Scientist: The binder covers a mostly helical patch of a dynein light chain from Tylenchoidea, with loops at its edges. The target sequence is: MPNIDTRDDRKINEAEIFYFSTKMEADLGQICNLACKALQLNKTEWEIAKYLKMTLEEKIPPKWDVIVGKAFGAFITVDARNFMHFKIGRTYFVLHKL

The starting antibody Fv is: VH: EVQLVESGGGLIQPGGSLRLSCSASEFTLSDYFMTWVRQAPGKGLEWVSIINVGGNTSYADSVKGRFSISRDDSRNTLYLQMNSLRAEDTAVYYCARAELGDDDNSISLPIDIWGQGTMVTVSS VL: QSALTQPPSASGSPGQSVTISCTGTRSDTRKSSYVSWYQQHPGKAPKLIISENSKRPSGVPARFSGSKSGNRASLTVSGLQTEDEADYYCSSYDFLEMLVVFGTGTKVTVL

Predicted structure:
């Protein structure tokens, strides 16, 4: 389900991006910054995911699914136009906008 | 009024220990980043340590392994435990509050509330 | 641990403008956090006067302004007044490492 950015510009701010949908390109900077803030304001991976979901739904509506962790696999059915996979430091993020 | 008040400074011999306290008034300390900044006599500001909202901590290289930042939410108080003190630790120590900036497109950490400082002197 | 470089001093007559630079390493310009500025009078705690490069907190006079271009931030004090004689520090934050960095400080003298 890839709309892979083929440019060598795979890093935005402190985020190393593995995968993003082309439609999300205008929002990449904001999404990465909000993920960075989520890491700074929360202790557990569940709290980080909850914070990021709620903040994204407020700022970039309507709804988001957020998976956060140090090590996980995911095999999910998503709209390829609204999907992003990245890491910040040792923490991995999978985001899907519904 | 929103304020921070440091205490616990004083004169100590090299190798000694002190614990600084910082009491917060009219805000919940655990909702903010809290930091210690020191200033040796006649010198500039030197960052010492920080604790974020999530409870993660960080230290300047000059104090790492010797100093420990912590907070007690029930007392609304920030602490700096200082061990193995050296002459170069002589400074005024400020407790300060910080909060992430509002801009969604960048990260900043302005330090908006500062205490009056407490003096630590490390001398024989 | 890196420092932000500032001139050690700057001076001006009342009514003139003074500009203070704050320069980080070139390698961090694309990842740099916004810069904050602090004013410190002798014997007093520092006071935040500019946040996020250019925002003035409530109660800070309009003659204080800030900007940033590349790895160089600037604080300008226009219409210099006697009470502006103080030390000025810039600061930035590295959020991944949770490191706060202060500038070397600038003493502003009003002639």
């Amino acid at each position: 389900m890839p709309n892979i950015d083929t440019r060598d510009d795979r890093k935005i701010n402190e985020a190393e991006i593995f995968y993003f949908s082309t439609k999300m390109e205008a929002d990449l900077g904001q999404i990465c910054n909000l993920a960075c803030k989520a890491l700074q304001l929360n202790k557990t991976e569940w709290e980080i995911a909850k914070y990021l979901k709620m903040t994204l739904e407020e700022k970039i509506p309507p709804k988001w699914d957020v998976i956060v962790g140090k090590a996980f696999g995911a095999f999910i059915t998503v709209d390829a136009r609204n999907f992003m996979h990245f890491k910040i430091g040792r923490t991995y993020f999978v985001l899907h906008k519904l | 009024e929103v304020q921070l008040v440091e205490s616990g400074g004083g004169l100590i011999q090299p190798g000694g220990s002190l614990r600084l306290s910082c009491s917060a008034s009219e805000f919940t300390l655990s909702d903010y980043f809290m930091t210690w900044v020191r200033q040796a006599p006649g010198k500039g500001l030197e960052w010492v340590s920080i604790i974020n909202v999530g409870g993660n901590t960080s230290y300047a290289d000059s104090v790492k392994g010797r100093f420990s930042i912590s907070r007690d939410d029930s007392r609304n108080t920030l602490y700096l435990q200082m061990n193995s003190l050296r002459a170069e630790d002589t400074a005024v120590y400020y407790c300060a509050r910080a909060e992430l900036g509002d801009d969604d497109n960048s990260i900043s950490l302005p330090i908006d509330i500062w205490g009056q400082g407490t003096m630590v002197t490390v001398s024989s | 641990q890196s420092a932000l470089t500032q001139p050690p001093s700057a001076s001006g007559s009342p009514g003139q403008s003074v500009t203070i630079s704050c320069t980080g390493t070139r390698s961090d310009t694309r990842k740099s956090s916004y810069v904050s500025w602090y004013q410190q009078h002798p014997g007093k705690a520092p006071k935040l006067i500019i946040s996020e490069n250019s925002k003035r907190p409530s109660g800070v006079p309009a003659r204080f302004s800030g900007s940033k271009s590349g790895n160089r931030a600037s604080l300008t004090v226009s219409g210099l007044q006697t009470e502006d004689e103080a030390d000025y520090y810039c600061s930035s934050y590295d959020f991944l490492e949770m490191l706060v960095v202060f500038g070397t400080g600038t003493k502003v003298t009003v002639l």

Colleague: HC and LC mark the antibody's heavy and light chains, each numbered sequentially, and unprefixed residues are the target's. All structures and binding effects here come from computation, not measurement.

Scientist: What does LC M98L do in CDR-L3?

Colleague: Predicted binding is unchanged. Methionine only grazes Q40, and the similarly hydrophobic leucine does the same. Methionine stays.

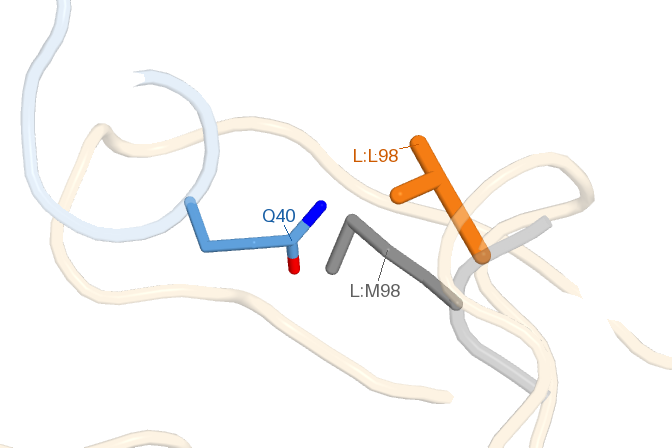
LC M98L beside Q40, with the old side chain gray, the new one orange and target residues blue. Dashes in these pictures mark polar contacts in a single prediction; the discussion ignores those that don't recur across predictions.

Scientist: And LC Y93N, in the same loop?

Colleague: That variant ranks worse. Tyrosine hydrogen-bonds to Q40, while with asparagine the binder has no reliable placement. The shorter side chain probably cannot reach that far, and tyrosine is retained.

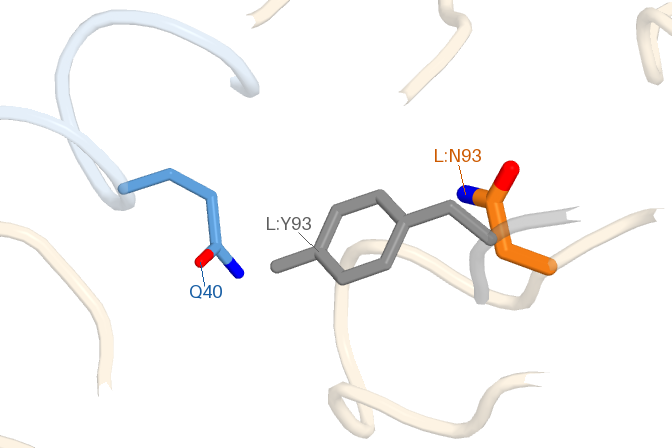
LC Y93N, shown with Q40.

Scientist: How about HC N105L in CDR-H3?

Colleague: It ranks about the same. Asparagine brushes Q30 and N33, and leucine rests more fully against Q30. But the binder moves and LC F95 loses contact with E14, perhaps cancelling any gain. The starting sequence remains the working design.

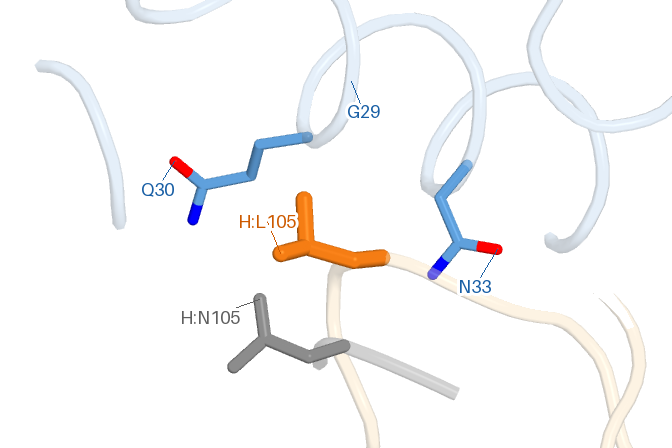
HC N105L near G29, Q30 and N33.

Scientist: What about HC D103V, also in CDR-H3?

Colleague: Predicted binding is improved, and this becomes the working design. Either residue hydrogen-bonds to K37 through its backbone, so that bond needs no acidic side chain.

As the binder resettles, HC S30 gains a hydrogen bond to K43, HC D31 forms a salt bridge with it, and HC V53 meets N42. HC L100 and HC G101 let go of K37, and HC N52 loses its bond to the Q40 backbone. The benefit may come from this rearrangement more than from valine itself.

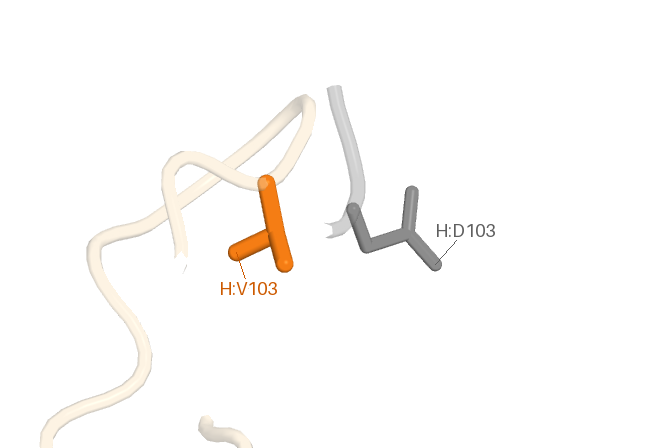
HC D103V, with the old binder laid onto the new pose and no target residue near enough to draw.

Scientist: Next door, what does HC D102F do?

Colleague: It ranks worse, so aspartate stays. The aspartate forms a salt bridge with K37, hydrogen-bonds to Y51 and lies against L41 and Y51. Phenylalanine sits against N33, C36 and K37 in a different binding arrangement. Its nonpolar contact apparently cannot replace those polar bonds.

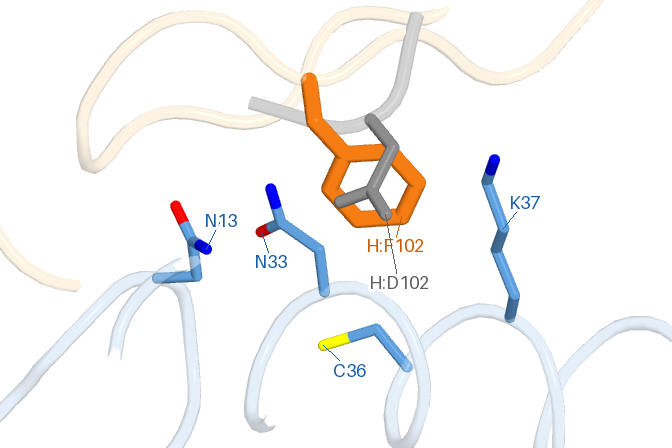
HC D102F with N13, N33, C36 and K37, the old binder overlaid on the new pose.

Scientist: And LC L96F in CDR-L3?

Colleague: Predicted binding is reduced, and leucine is kept. It touches N13 and N33, whereas phenylalanine holds only N13. The flat, rigid ring may suit this spot less well than a branched aliphatic chain.

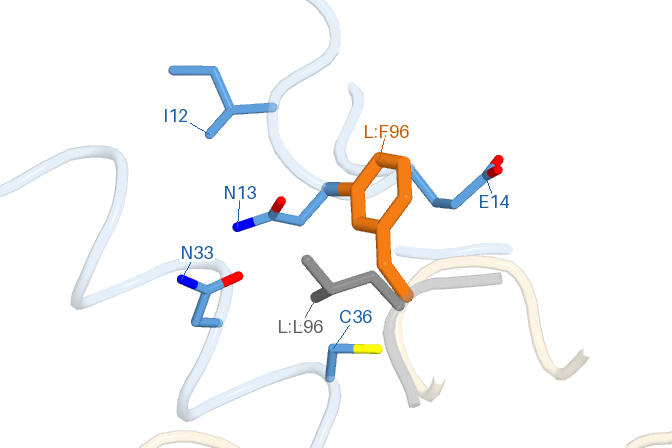
LC L96F among I12, N13, E14, N33 and C36.

Scientist: What happens with HC N105D?

Colleague: The ranking stays about level. Asparagine has no lasting contact in this design, and aspartate adds a salt bridge with K59. An exposed ion pair may only repay the cost of shedding water. The mutation is not carried forward.

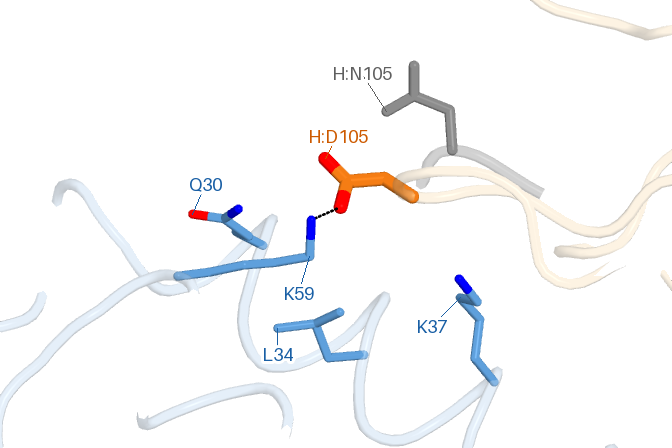
HC N105D with Q30, L34, K37 and K59.

Scientist: And HC D102S?

Colleague: This one ranks far worse. Where aspartate engages K37, L41 and Y51, serine leaves the complex without a dependable predicted arrangement. Together with the phenylalanine result, that suggests the carboxylate anchors this design, so it stays.

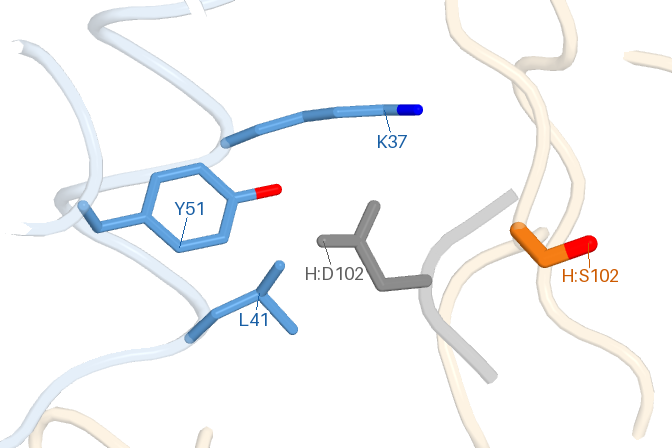
HC D102S alongside K37, L41 and Y51.

Scientist: Over in CDR-H2, what does HC N56G do?

Colleague: It ranks better and joins the working design. Asparagine only skims L39, glycine makes no persistent contact, and LC L96 loses touch with N33. The contacts don't explain the gain, though glycine might ease the loop's backbone geometry.

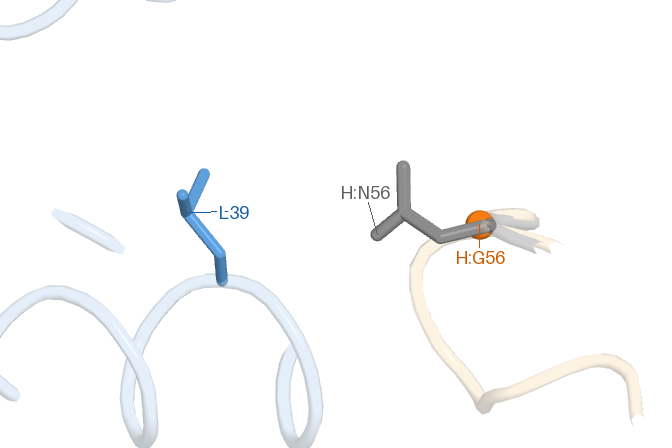
HC N56G near L39.

Scientist: What about HC F33Y in CDR-H1?

Colleague: Predicted binding is sharply reduced. Phenylalanine lies against Q40 and L41, but with tyrosine no trustworthy placement emerges. The added hydroxyl may crowd the site or be buried without a partner. Phenylalanine remains.

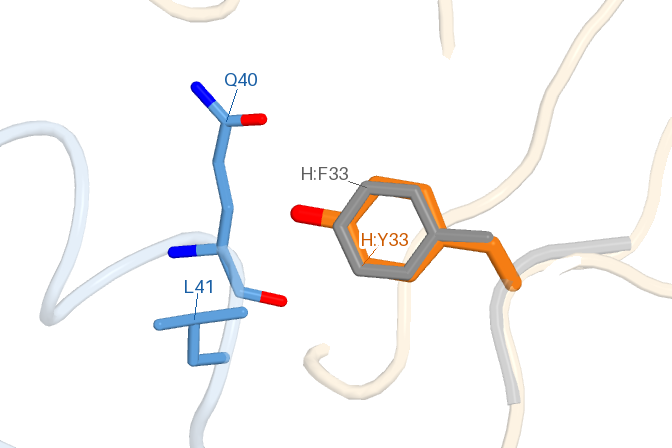
HC F33Y with Q40 and L41, the variant laid onto the earlier design's pose.

Scientist: And LC R30Y in CDR-L1?

Colleague: The variant ranks better and is now the working design. Neither arginine nor tyrosine stays in touch with the target. The binder repositions, however, and HC K64 meets D8 in a salt bridge, so the effect is presumably indirect.

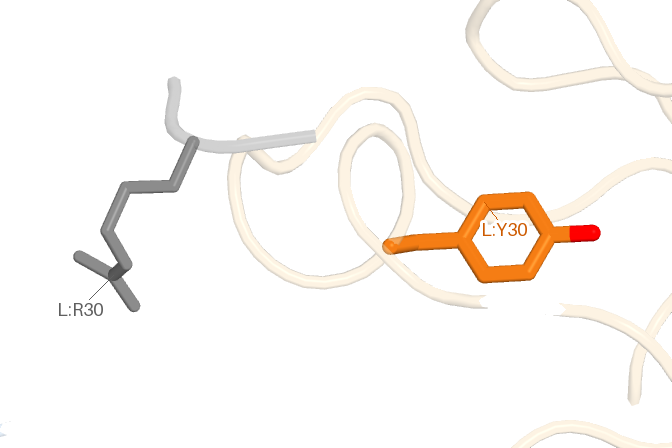
LC R30Y, with the old binder laid onto the new pose and no target residue within drawing range.

Scientist: What if HC T57P, HC V103D, HC I107V and LC V100I come together?

Colleague: They rank far worse, and none is kept. HC T57, in CDR-H2, hydrogen-bonds to the R7 backbone and to D9. Proline, lacking both a hydroxyl and a backbone NH, loses that hold. In CDR-H3, HC I107 lies against K37, Q40 and L41, contacts the smaller valine gives up, while HC D103 only grazes K37 instead of bonding to it. LC position 100 makes no lasting contact either way.

The binder also moves, breaking the salt bridges from HC D102 to K37 and HC K64 to D8, and bringing LC E97 near the like-charged E14. No single mutation can be blamed.

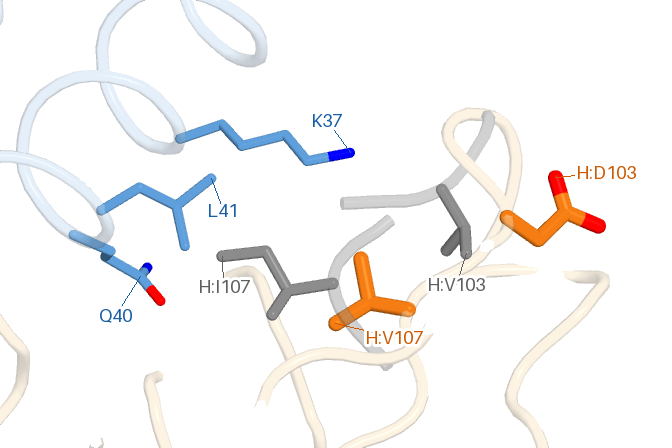
HC I107V and HC V103D with K37, Q40 and L41.

Scientist: How do HC S30P, HC S106T, LC F95Y and LC L96N fare together?

Colleague: Predicted binding is reduced, so the working design stands. In CDR-H1, proline loses serine's hydrogen bond to K43. In CDR-H3, threonine keeps the backbone bond to K37. LC Y95 retains C36, K37 and its backbone bond to Q40 but loses N33, and LC N96 merely brushes I12, N33 and C36, where leucine rested on the latter pair. LC L99 gains contact with R10, but the combined losses probably outweigh that.

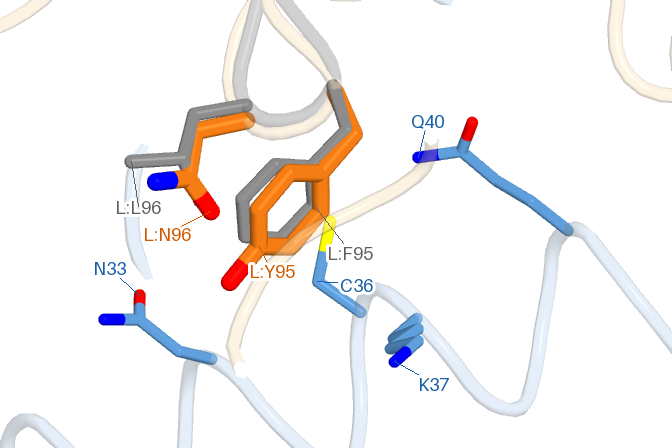
LC F95Y and LC L96N with N33, C36, K37 and Q40.

Scientist: What does HC N105D do on the present working design?

Colleague: Predicted binding is again unchanged, and asparagine stays. This time neither residue holds a contact, so the K59 bridge depends on context. HC K64 also parts from D8, which suggests that pairing is dispensable.

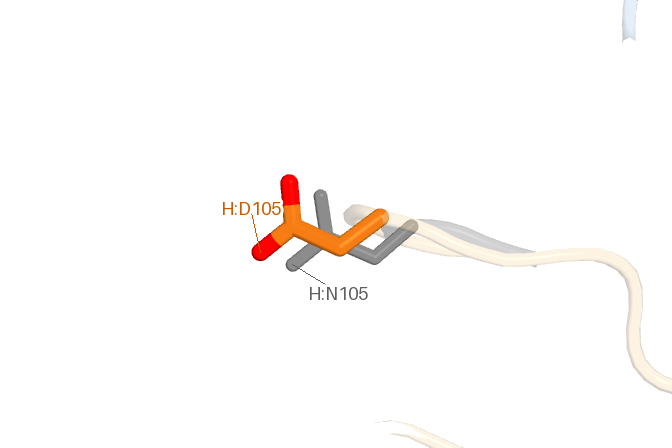
HC N105D, with no target residue close enough to show.

Scientist: And HC D31S, HC D102R, LC F95I and LC E97K as a set?

Colleague: The set ranks worse and is dropped. Serine gives up the salt bridge with K43. Arginine keeps only L41, losing K37 and Y51. Isoleucine loses N33 but preserves C36, K37 and the backbone bond to Q40. LC position 97 trades a faint contact with R10 for one with E14.

In the altered placement, HC L100 and HC G101 regain K37, while HC F33 leaves L41, HC V53 leaves N42 and HC K64 leaves D8. Removing acids that face lysines is a plausible cause, though it isn't isolated.

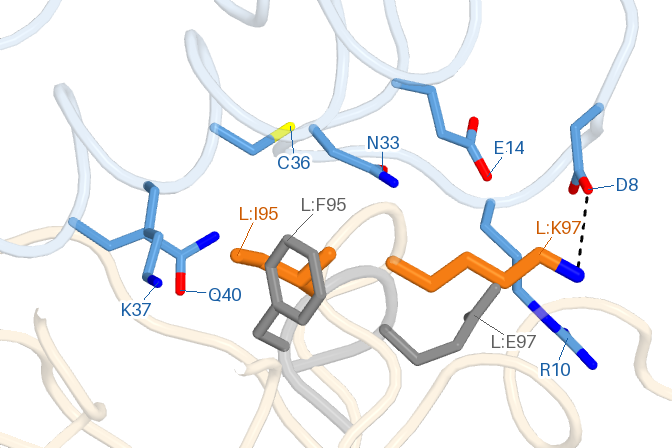
LC F95I and LC E97K with R10, E14, N33, C36, K37 and Q40.

Scientist: What about HC L100D, HC P110F, LC L96I and LC E97Q?

Colleague: Predicted binding is improved, and all are carried forward. In CDR-H3, HC L100 hardly reaches L41, whereas aspartate rests against it and forms a salt bridge with K37. HC position 110 has no lasting contact before or after. LC I96 sits against N13 and E14, where leucine met N33 and C36. LC Q97 hydrogen-bonds to E14, which glutamate, faintly touching R10, would tend to repel.

With the binder slightly or otherwise reoriented, HC N105 bonds to Q30, while HC K64 leaves D8 and HC D102 loses its K37 bridge. HC D100 seems to take over that role, but the credit belongs to the whole set.

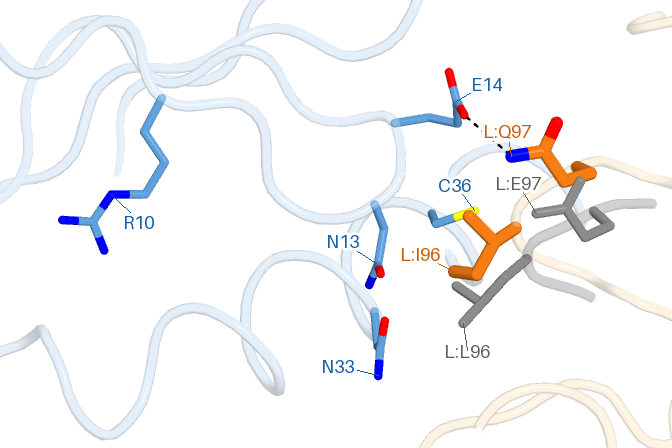
LC L96I and LC E97Q with R10, N13, E14, N33 and C36.

Scientist: Which design is best overall?

Colleague: That one, combining HC N56G, HC L100D, HC D103V, HC P110F, LC R30Y, LC L96I and LC E97Q. It ranks far better than the start, with a confidently predicted interface. Its sequence is: VH: EVQLVESGGGLIQPGGSLRLSCSASEFTLSDYFMTWVRQAPGKGLEWVSIINVGGGTSYADSVKGRFSISRDDSRNTLYLQMNSLRAEDTAVYYCARAEDGDVDNSISLFIDIWGQGTMVTVSS VL: QSALTQPPSASGSPGQSVTISCTGTRSDTYKSSYVSWYQQHPGKAPKLIISENSKRPSGVPARFSGSKSGNRASLTVSGLQTEDEADYYCSSYDFIQMLVVFGTGTKVTVL

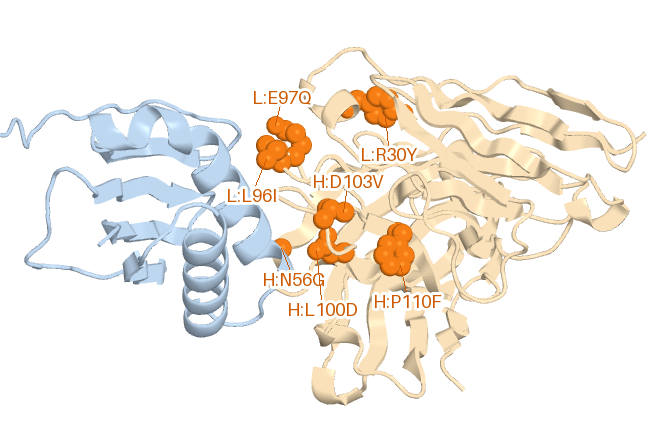
The whole final complex, with the target pale blue, the binder pale orange and side chains differing from the start as orange spheres.

Scientist: So what does this target want from a binder?

Colleague: The predictions favor a grip centered on K37, Q40 and L41. K37 takes an acid, finally HC D100, plus backbone bonds from HC V103 and HC S106. Around Q40 and L41, they favor hydrophobic HC F33, HC V53 and HC I107, with LC Y93 and the LC F95 backbone bonding to Q40.

At the edges, HC S30 and HC D31 hold K43, HC D104 pairs with K59, and the LC F95 ring covers N33 and C36. Aliphatic LC I96 and neutral, polar LC Q97 suit the N13 and E14 loop.

They disfavor tyrosine at HC 33, asparagine at LC 93, phenylalanine at LC 96, and removing the acid that serves K37 without supplying another. An extra contact alone, as at HC 105, need not improve predicted binding.